Side-chain replacements in a minibinder against the copper chaperone PCu(A)C

The target is the copper chaperone PCu(A)C from Actinomycetes.

Target sequence: MQFRHALIAAAAALSLAACGTASAPAAAPGASSSPRPSGPALSITDPWVKTAAKGMSAAFGTLTNTSGQDITVLSASTPVSPMVELHETVEDGGKSVMRAKDGGFVVPAGGTLELKPGGNHIMLMGLKEPVLPGAEVSFSLALAGGGTMEFTAVGKDFAGANETYQPGHGG

Starting binder sequence: QHIPTAPEAYDMVIRLLRSMARETDDEHLRDYFRKMARYARAGKRAGRSTAALLRLIQMVIDDLETYPDVHPGAQ

A model of the two together, with the target as the first chain:
Amino acid sequence: MQFRHALIAAAAALSLAACGTASAPAAAPGASSSPRPSGPALSITDPWVKTAAKGMSAAFGTLTNTSGQDITVLSASTPVSPMVELHETVEDGGKSVMRAKDGGFVVPAGGTLELKPGGNHIMLMGLKEPVLPGAEVSFSLALAGGGTMEFTAVGKDFAGANETYQPGHGG
Amino acid sequence: QHIPTAPEAYDMVIRLLRSMARETDDEHLRDYFRKMARYARAGKRAGRSTAALLRLIQMVIDDLETYPDVHPGAQ
Repeated sequence: MQFRHALIAAAAALSLAACGTASAPAAAPGASSSPRPSGPALSITDPWVKTAAKGMSAAFGTLTNTSGQDITVLSASTPVSPMVELHETVEDGGKSVMRAKDGGFVVPAGGTLELKPGGNHIMLMGLKEPVLPGAEVSFSLALAGGGTMEFTAVGKDFAGANETYQPGHGG
Repeated sequence: QHIPTAPEAYDMVIRLLRSMARETDDEHLRDYFRKMARYARAGKRAGRSTAALLRLIQMVIDDLETYPDVHPGAQ
């Protein structure tokens, strides 16, 4: 990939500049907000995250909205990635094309939204640490209107981890 | 030899990322490079260190190495 050489050269040049007028970054508060006392209108079934040693990964599951109003997920966060985006996958000319879902995910009133390989998903970028099989990865979804929904996803080795998958079916 | 200041280093990386966005035919990579340039610019405005910039560069390197694993049809 030709972009790697330019980035590696830039990193090497910057490694010699160890000193600078670094303002201490404001420490991000590590404490989570208190959970809401009532049961959640938004929940997730079978949340999982693709294993990865570094770089990019994705998280999946089925969001369910039991309220009478659409719920919009504006963003997601996790301690394992500094940059998380809500993505959709669309078909274009027989190829899957991923893109950020501006405006977030809308889970219809009384309905569901599936996050799956080849569809909508939560994209993790710049992993700070590996996601190993069986690892528990915490997520927080920010909702329109100011609420949050937290869940824990499990690291899985293979895409399309559902029980009906036909093993050995190669592409 | 000449060592760039933190703002100069951020400017160099921002220009590089914008150049990569212009050069790629992959719409997802173009959007990714533009987002990383905006992130770098925000870091410059916040006065973040060159160490923070190096972490951003390493993140982009790692992301590019793993891009084909999560984007079907990528090289």

All structures and effects described here are computed predictions, and none has been checked by experiment.

Mutant 1. Relative to the template (the best design so far, here the starting binder), T66S makes the predicted interaction with the target weaker. In helix 3 of the binder, T66 rests against target K54 and G55 and hydrogen-bonds to the backbone of target M56. Serine keeps the hydroxyl but lacks the methyl group, which suggests that the methyl helps seat the residue. The mutant cannot be placed reliably on the target, so its contacts are unknown. T66 stays.

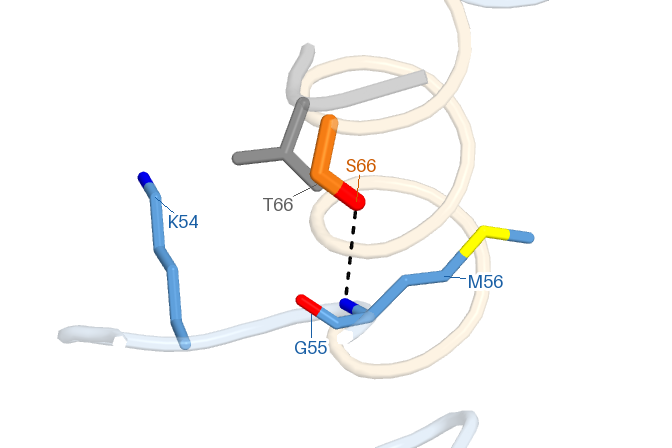
T66S beside target K54, G55 and M56, with the old side chain in gray, the new one in orange and target residues in blue. These views use one predicted model apiece and draw its polar contacts as dashes; the discussion ignores those that don't recur across predictions.

Mutant 2. The binder is modified through T66N, and its predicted affinity falls. Asparagine hydrogen-bonds to the backbone of target K54 and M56 and leans on M56, while binder D63 gains a backbone bond to M56. The packing against K54 and G55, however, is gone. Together with the serine result, this implies that the fit of threonine's branched side chain matters more than additional hydrogen bonds. The template is unchanged.

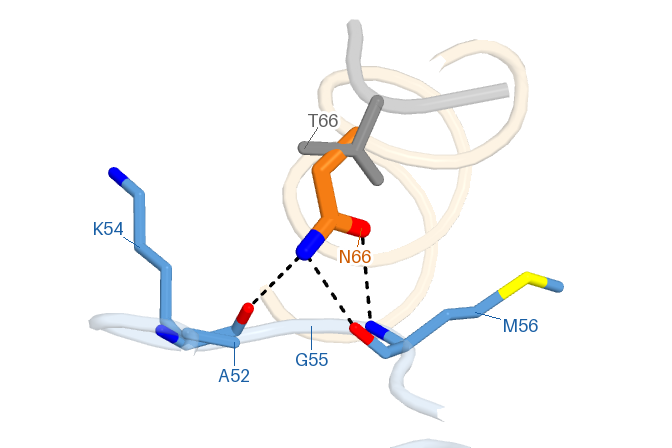
T66N with target A52, K54, G55 and M56.

Mutant 3. Set against the template, D63H is predicted to underperform it by a wide margin. Binder D63, in helix 3, fits against target G55, M56 and M125 and hydrogen-bonds to the backbone of G126. A carboxylate is a compact acceptor for backbone amides, a role that the larger, mostly neutral imidazole may be unable to fill. The mutant yields no dependable model of the complex in which to check this. D63 is kept.

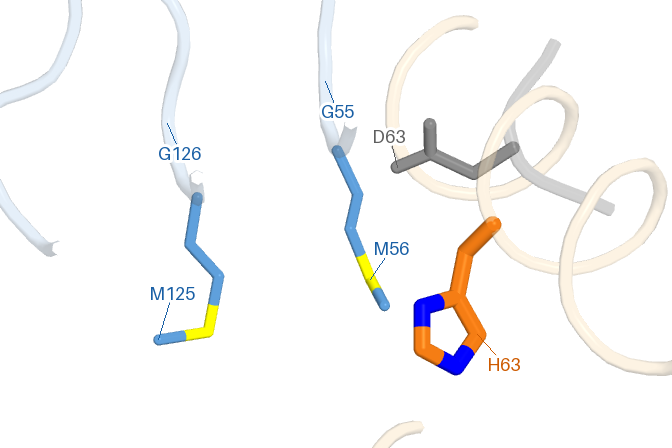
D63H with target G55, M56, M125 and G126.

Mutant 4. For this binder, Y39R is predicted to help binding. In helix 2, Y39 lies against target M83; arginine gives up that contact and hydrogen-bonds to the backbone of neighboring P82. Proline has no amide hydrogen, but its carbonyl is a natural partner for a guanidinium group on a long, flexible side chain. That polar contact appears to be worth more here than the aromatic packing. Y39R enters the template.

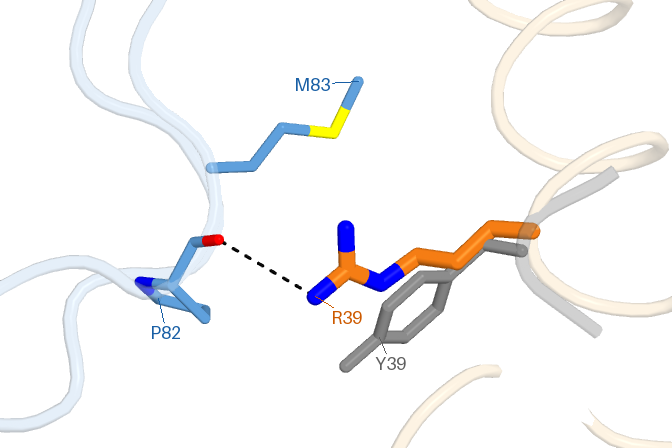
Y39R with target P82 and M83.

Mutant 5. Compared with the new template, Y32M makes the modelled interaction much weaker. The ring of binder Y32, in helix 2, covers two target methionines, M56 and M125. Its replacement only grazes M56 and no longer engages M125. Aromatic faces pair well with polarizable methionine sulfur, so the loss suggests that the site needs a broad, rigid ring and that hydrophobicity alone is insufficient. Y32 remains.

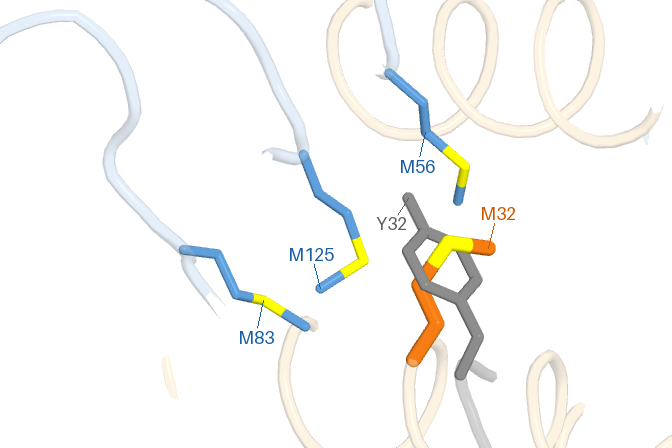
Y32M with target M56, M83 and M125.

Mutant 6. With the replacement M59S, the binder's computed affinity falls. M59 extends from helix 3 to lie against target G126, which the short serine scarcely reaches. Binder M36 also loses its contact with target M83. A close approach of like charges, binder D31 and target E85, disappears as well, but any relief is apparently too small to offset the lost packing. The template keeps M59.

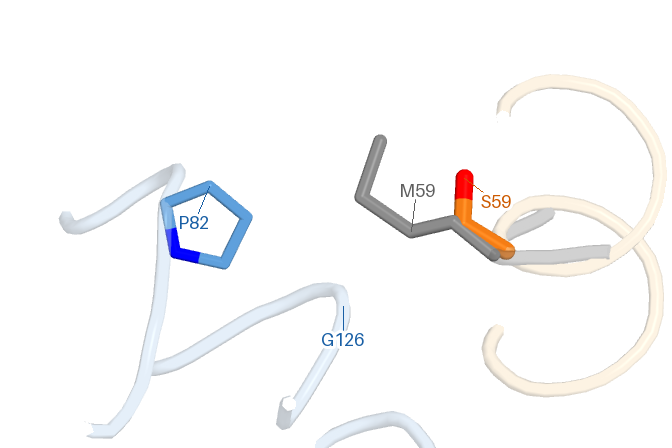
M59S with target P82 and G126.

Mutant 7. In predicted binding, L16Y roughly matches the template. L16, in helix 1 of the binder, touches A6 and L7 near the target's N terminus, whereas tyrosine finds no lasting partner on the target. Since these contacts can vanish at no clear cost, they probably contribute little to recognition. The replacement is not carried forward.

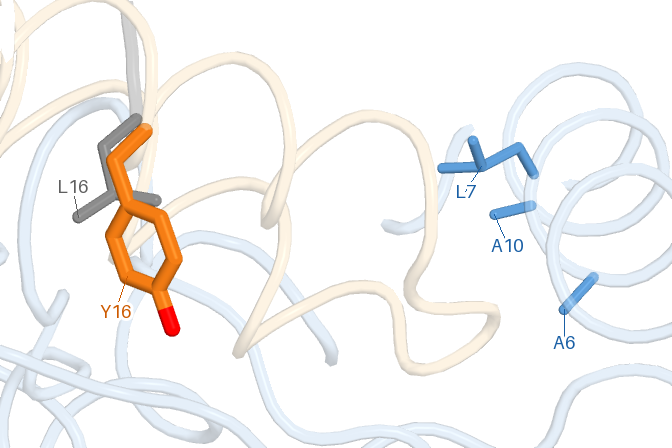
L16Y with target A6, L7 and A10.

Mutant 8. In this binder, D63Y is expected to hinder binding severely. The template's aspartate now hydrogen-bonds to the backbone of both target M56 and G126, while nestling against G55, M56 and M125. As with histidine, no trustworthy bound arrangement emerges for tyrosine. Both replacements add a ring and remove a negative charge, so the site seems to call for small size, a carboxylate or both. D63 is again retained.

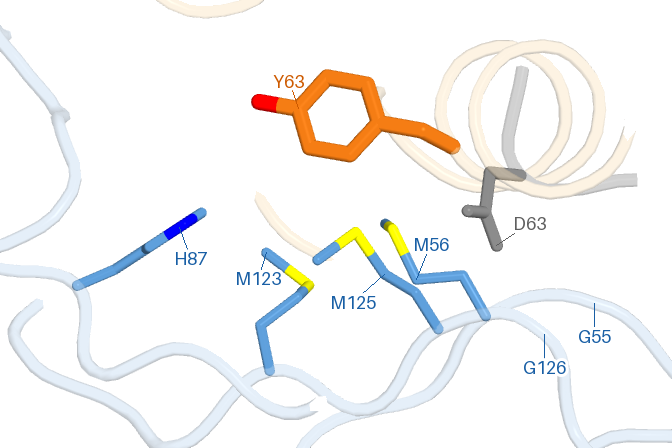
D63Y with target G55, M56, H87, M123, M125 and G126.

Mutant 9. Relative to the template, G73A makes the predicted interaction stronger. G73, in the binder's C-terminal loop, has no persistent contact with the target, and alanine merely brushes target S96. So light a touch does not readily explain the gain. Alanine allows fewer backbone conformations than glycine and may reduce the cost of ordering the loop, although this is conjecture. G73A joins Y39R in the template.

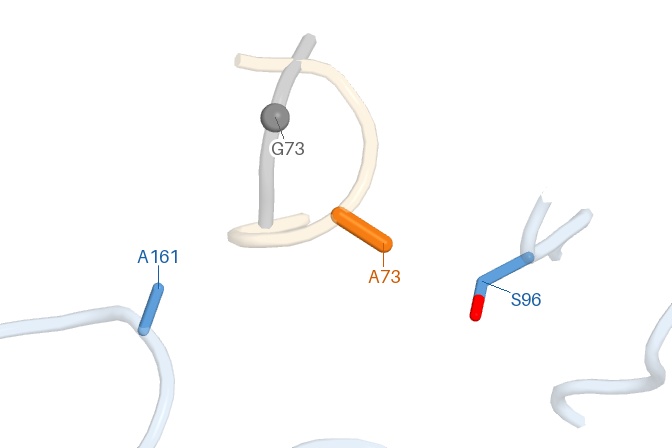
G73A with target S96 and A161.

Mutant 10. When the binder is modified through Y67L, its modelled affinity drops. Y67, in helix 3, spans target M56 and M98, but leucine reaches only M56. Binder H28 also loses its contact with target H87. The pattern recalls binder position 32: an aromatic ring bridges two methionines, and an aliphatic substitute seems unable to cover the same surface. Y67 stays in place.

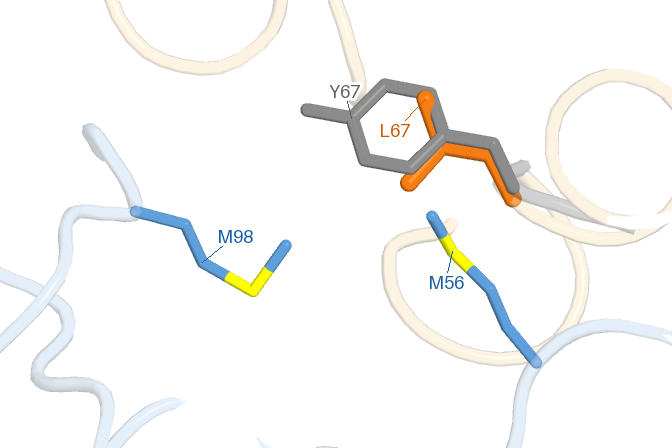
Y67L with target M56 and M98.

Mutant 11. Ranked against the template, H28F outperforms it in predicted binding. H28, in helix 2 of the binder, sits against target H87 and M98. Phenylalanine preserves both contacts and adds target M56 and M123. Its somewhat larger, wholly nonpolar ring plausibly suits this methionine-rich surface better than imidazole, whose nitrogens are costly to withdraw from water. H28F is carried forward with Y39R and G73A.

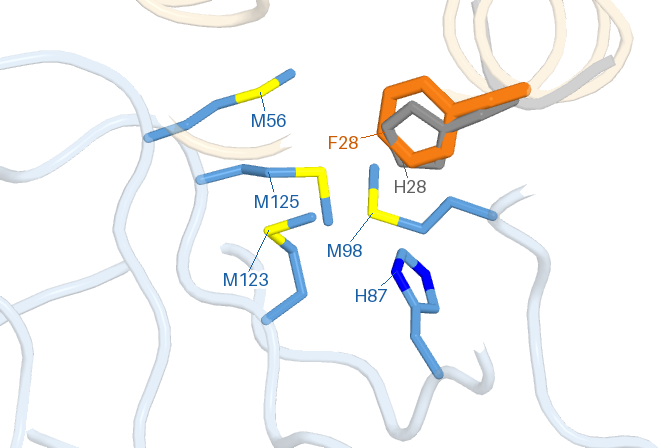
H28F with target M56, H87, M98, M123 and M125.

Mutant 12. Compared with that template, V70H makes the computed interaction weaker. V70, at the end of binder helix 3, fits against target M56, S57 and M123. Histidine keeps these partners, reaches target K50 and adds a hydrogen bond to the M56 backbone, so the contacts alone do not account for the decline. Burying a larger, polar ring may cost more than the new interactions return. V70 is retained.

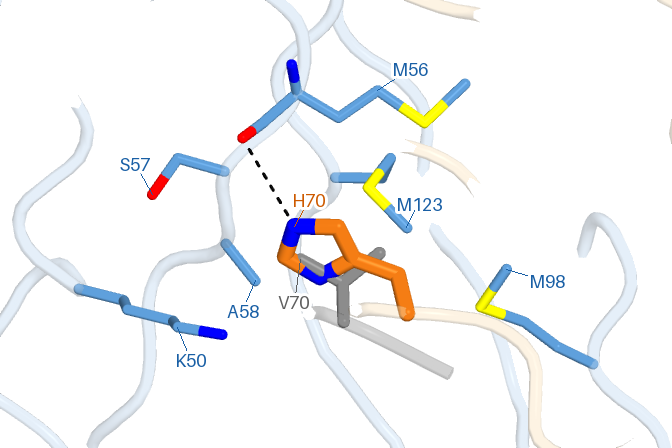
V70H with target K50, M56, S57, A58, M98 and M123.

Mutant 13. The binder is altered through H71M, and its predicted affinity holds about steady. H71, in the loop after helix 3, only skims target S96 and M98, and methionine makes no sustained contact at all. In this template the position appears peripheral, and a more hydrophobic side chain brings no evident benefit. The template keeps H71.

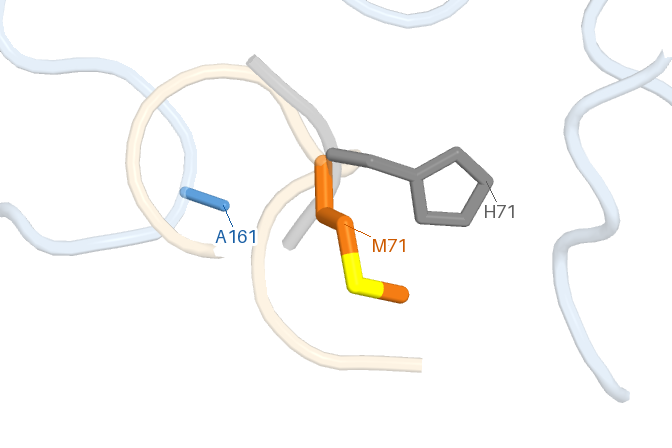
H71M with target A161, the old binder superimposed on the new pose.

Mutant 14. Set against the template, F28E is predicted to underperform it. The ring of binder F28 contacts target M56, H87, M98 and M123. Glutamate keeps only M98, lying against it and hydrogen-bonding to its backbone. That bond apparently cannot make up for the lost nonpolar coverage. With both histidine and glutamate ranking below phenylalanine, the position seems to prefer a hydrophobic ring. F28 remains.

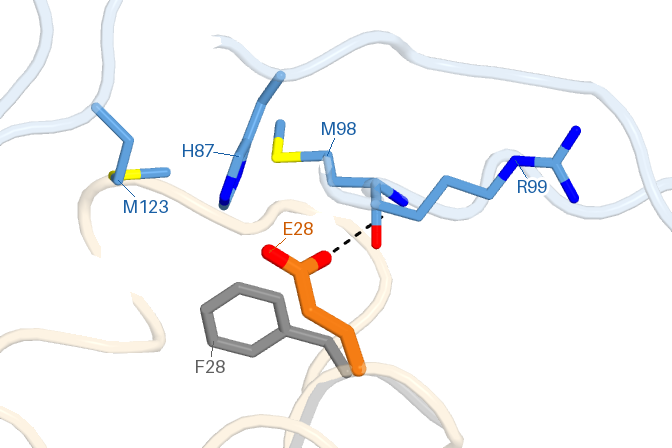
F28E with target H87, M98, R99 and M123, the old binder superimposed on the new pose.

Mutant 15. For this binder, A73I is essentially neutral for predicted binding. Isoleucine in the C-terminal loop makes the same glancing contact with target S96 as alanine, and its extra carbons find no further partner. This fits the idea that the earlier gain comes from replacing a flexible glycine, with side-chain size mattering little. A73 is kept.

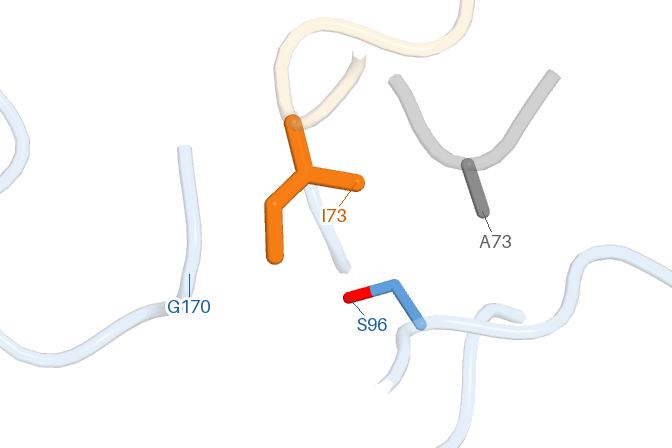
A73I with target S96 and G170, the old binder superimposed on the new pose.

The best design of the series carries H28F/Y39R/G73A. It ranks far above the starting binder in predicted binding, and its interface is modelled with confidence.

Final binder sequence: QHIPTAPEAYDMVIRLLRSMARETDDEFLRDYFRKMARRARAGKRAGRSTAALLRLIQMVIDDLETYPDVHPAAQ

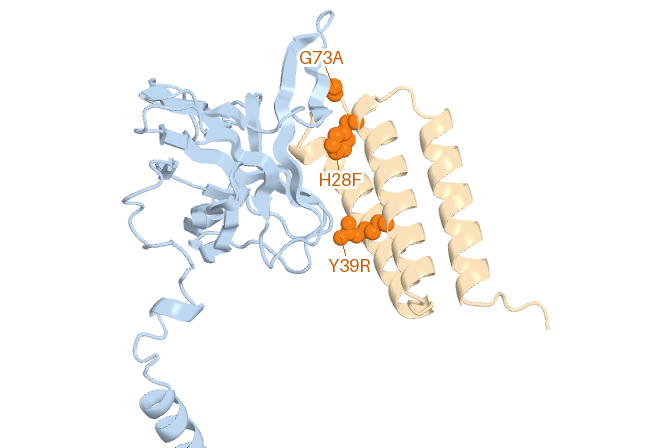
The whole final complex, with the target in pale blue, the binder in pale orange and the side chains of H28F/Y39R/G73A as orange spheres.

The predictions favor a binder whose helices 2 and 3 cover the methionines on the target's strands, with target M56 at the center. Aromatic rings are preferred at three binder positions that all touch M56: F28 also reaches target H87, M98 and M123, Y32 reaches M125, and Y67 reaches M98. Beside them, the small, nonpolar valine is favored over histidine at position 70.

Along the target's loops, the models favor side chains that fit against the backbone. Binder D63 supplies a compact acceptor for target G126, T66 a branched side chain against K54 and G55 with a hydrogen bond to M56, R39 a long donor for P82, and M59 enough length to rest on G126. The final model also pairs binder K35 with target E85 and binder D62 and E65 with target K54 in salt bridges, and places binder M36 on target M83, although none of these binder positions is varied. Alanine is preferred to glycine at position 73, where isoleucine does about as well, and the replacements at positions 16 and 71 make little difference.

The predictions argue most strongly against a bulky ring at binder position 63 and against trading the ring at 32 for methionine. They also disfavor glutamate at 28, serine at 59, serine or asparagine at 66, and leucine at 67. An added hydrogen bond is no guarantee of better predicted binding: it accompanies a gain at position 39, but losses at 28, 66 and 70.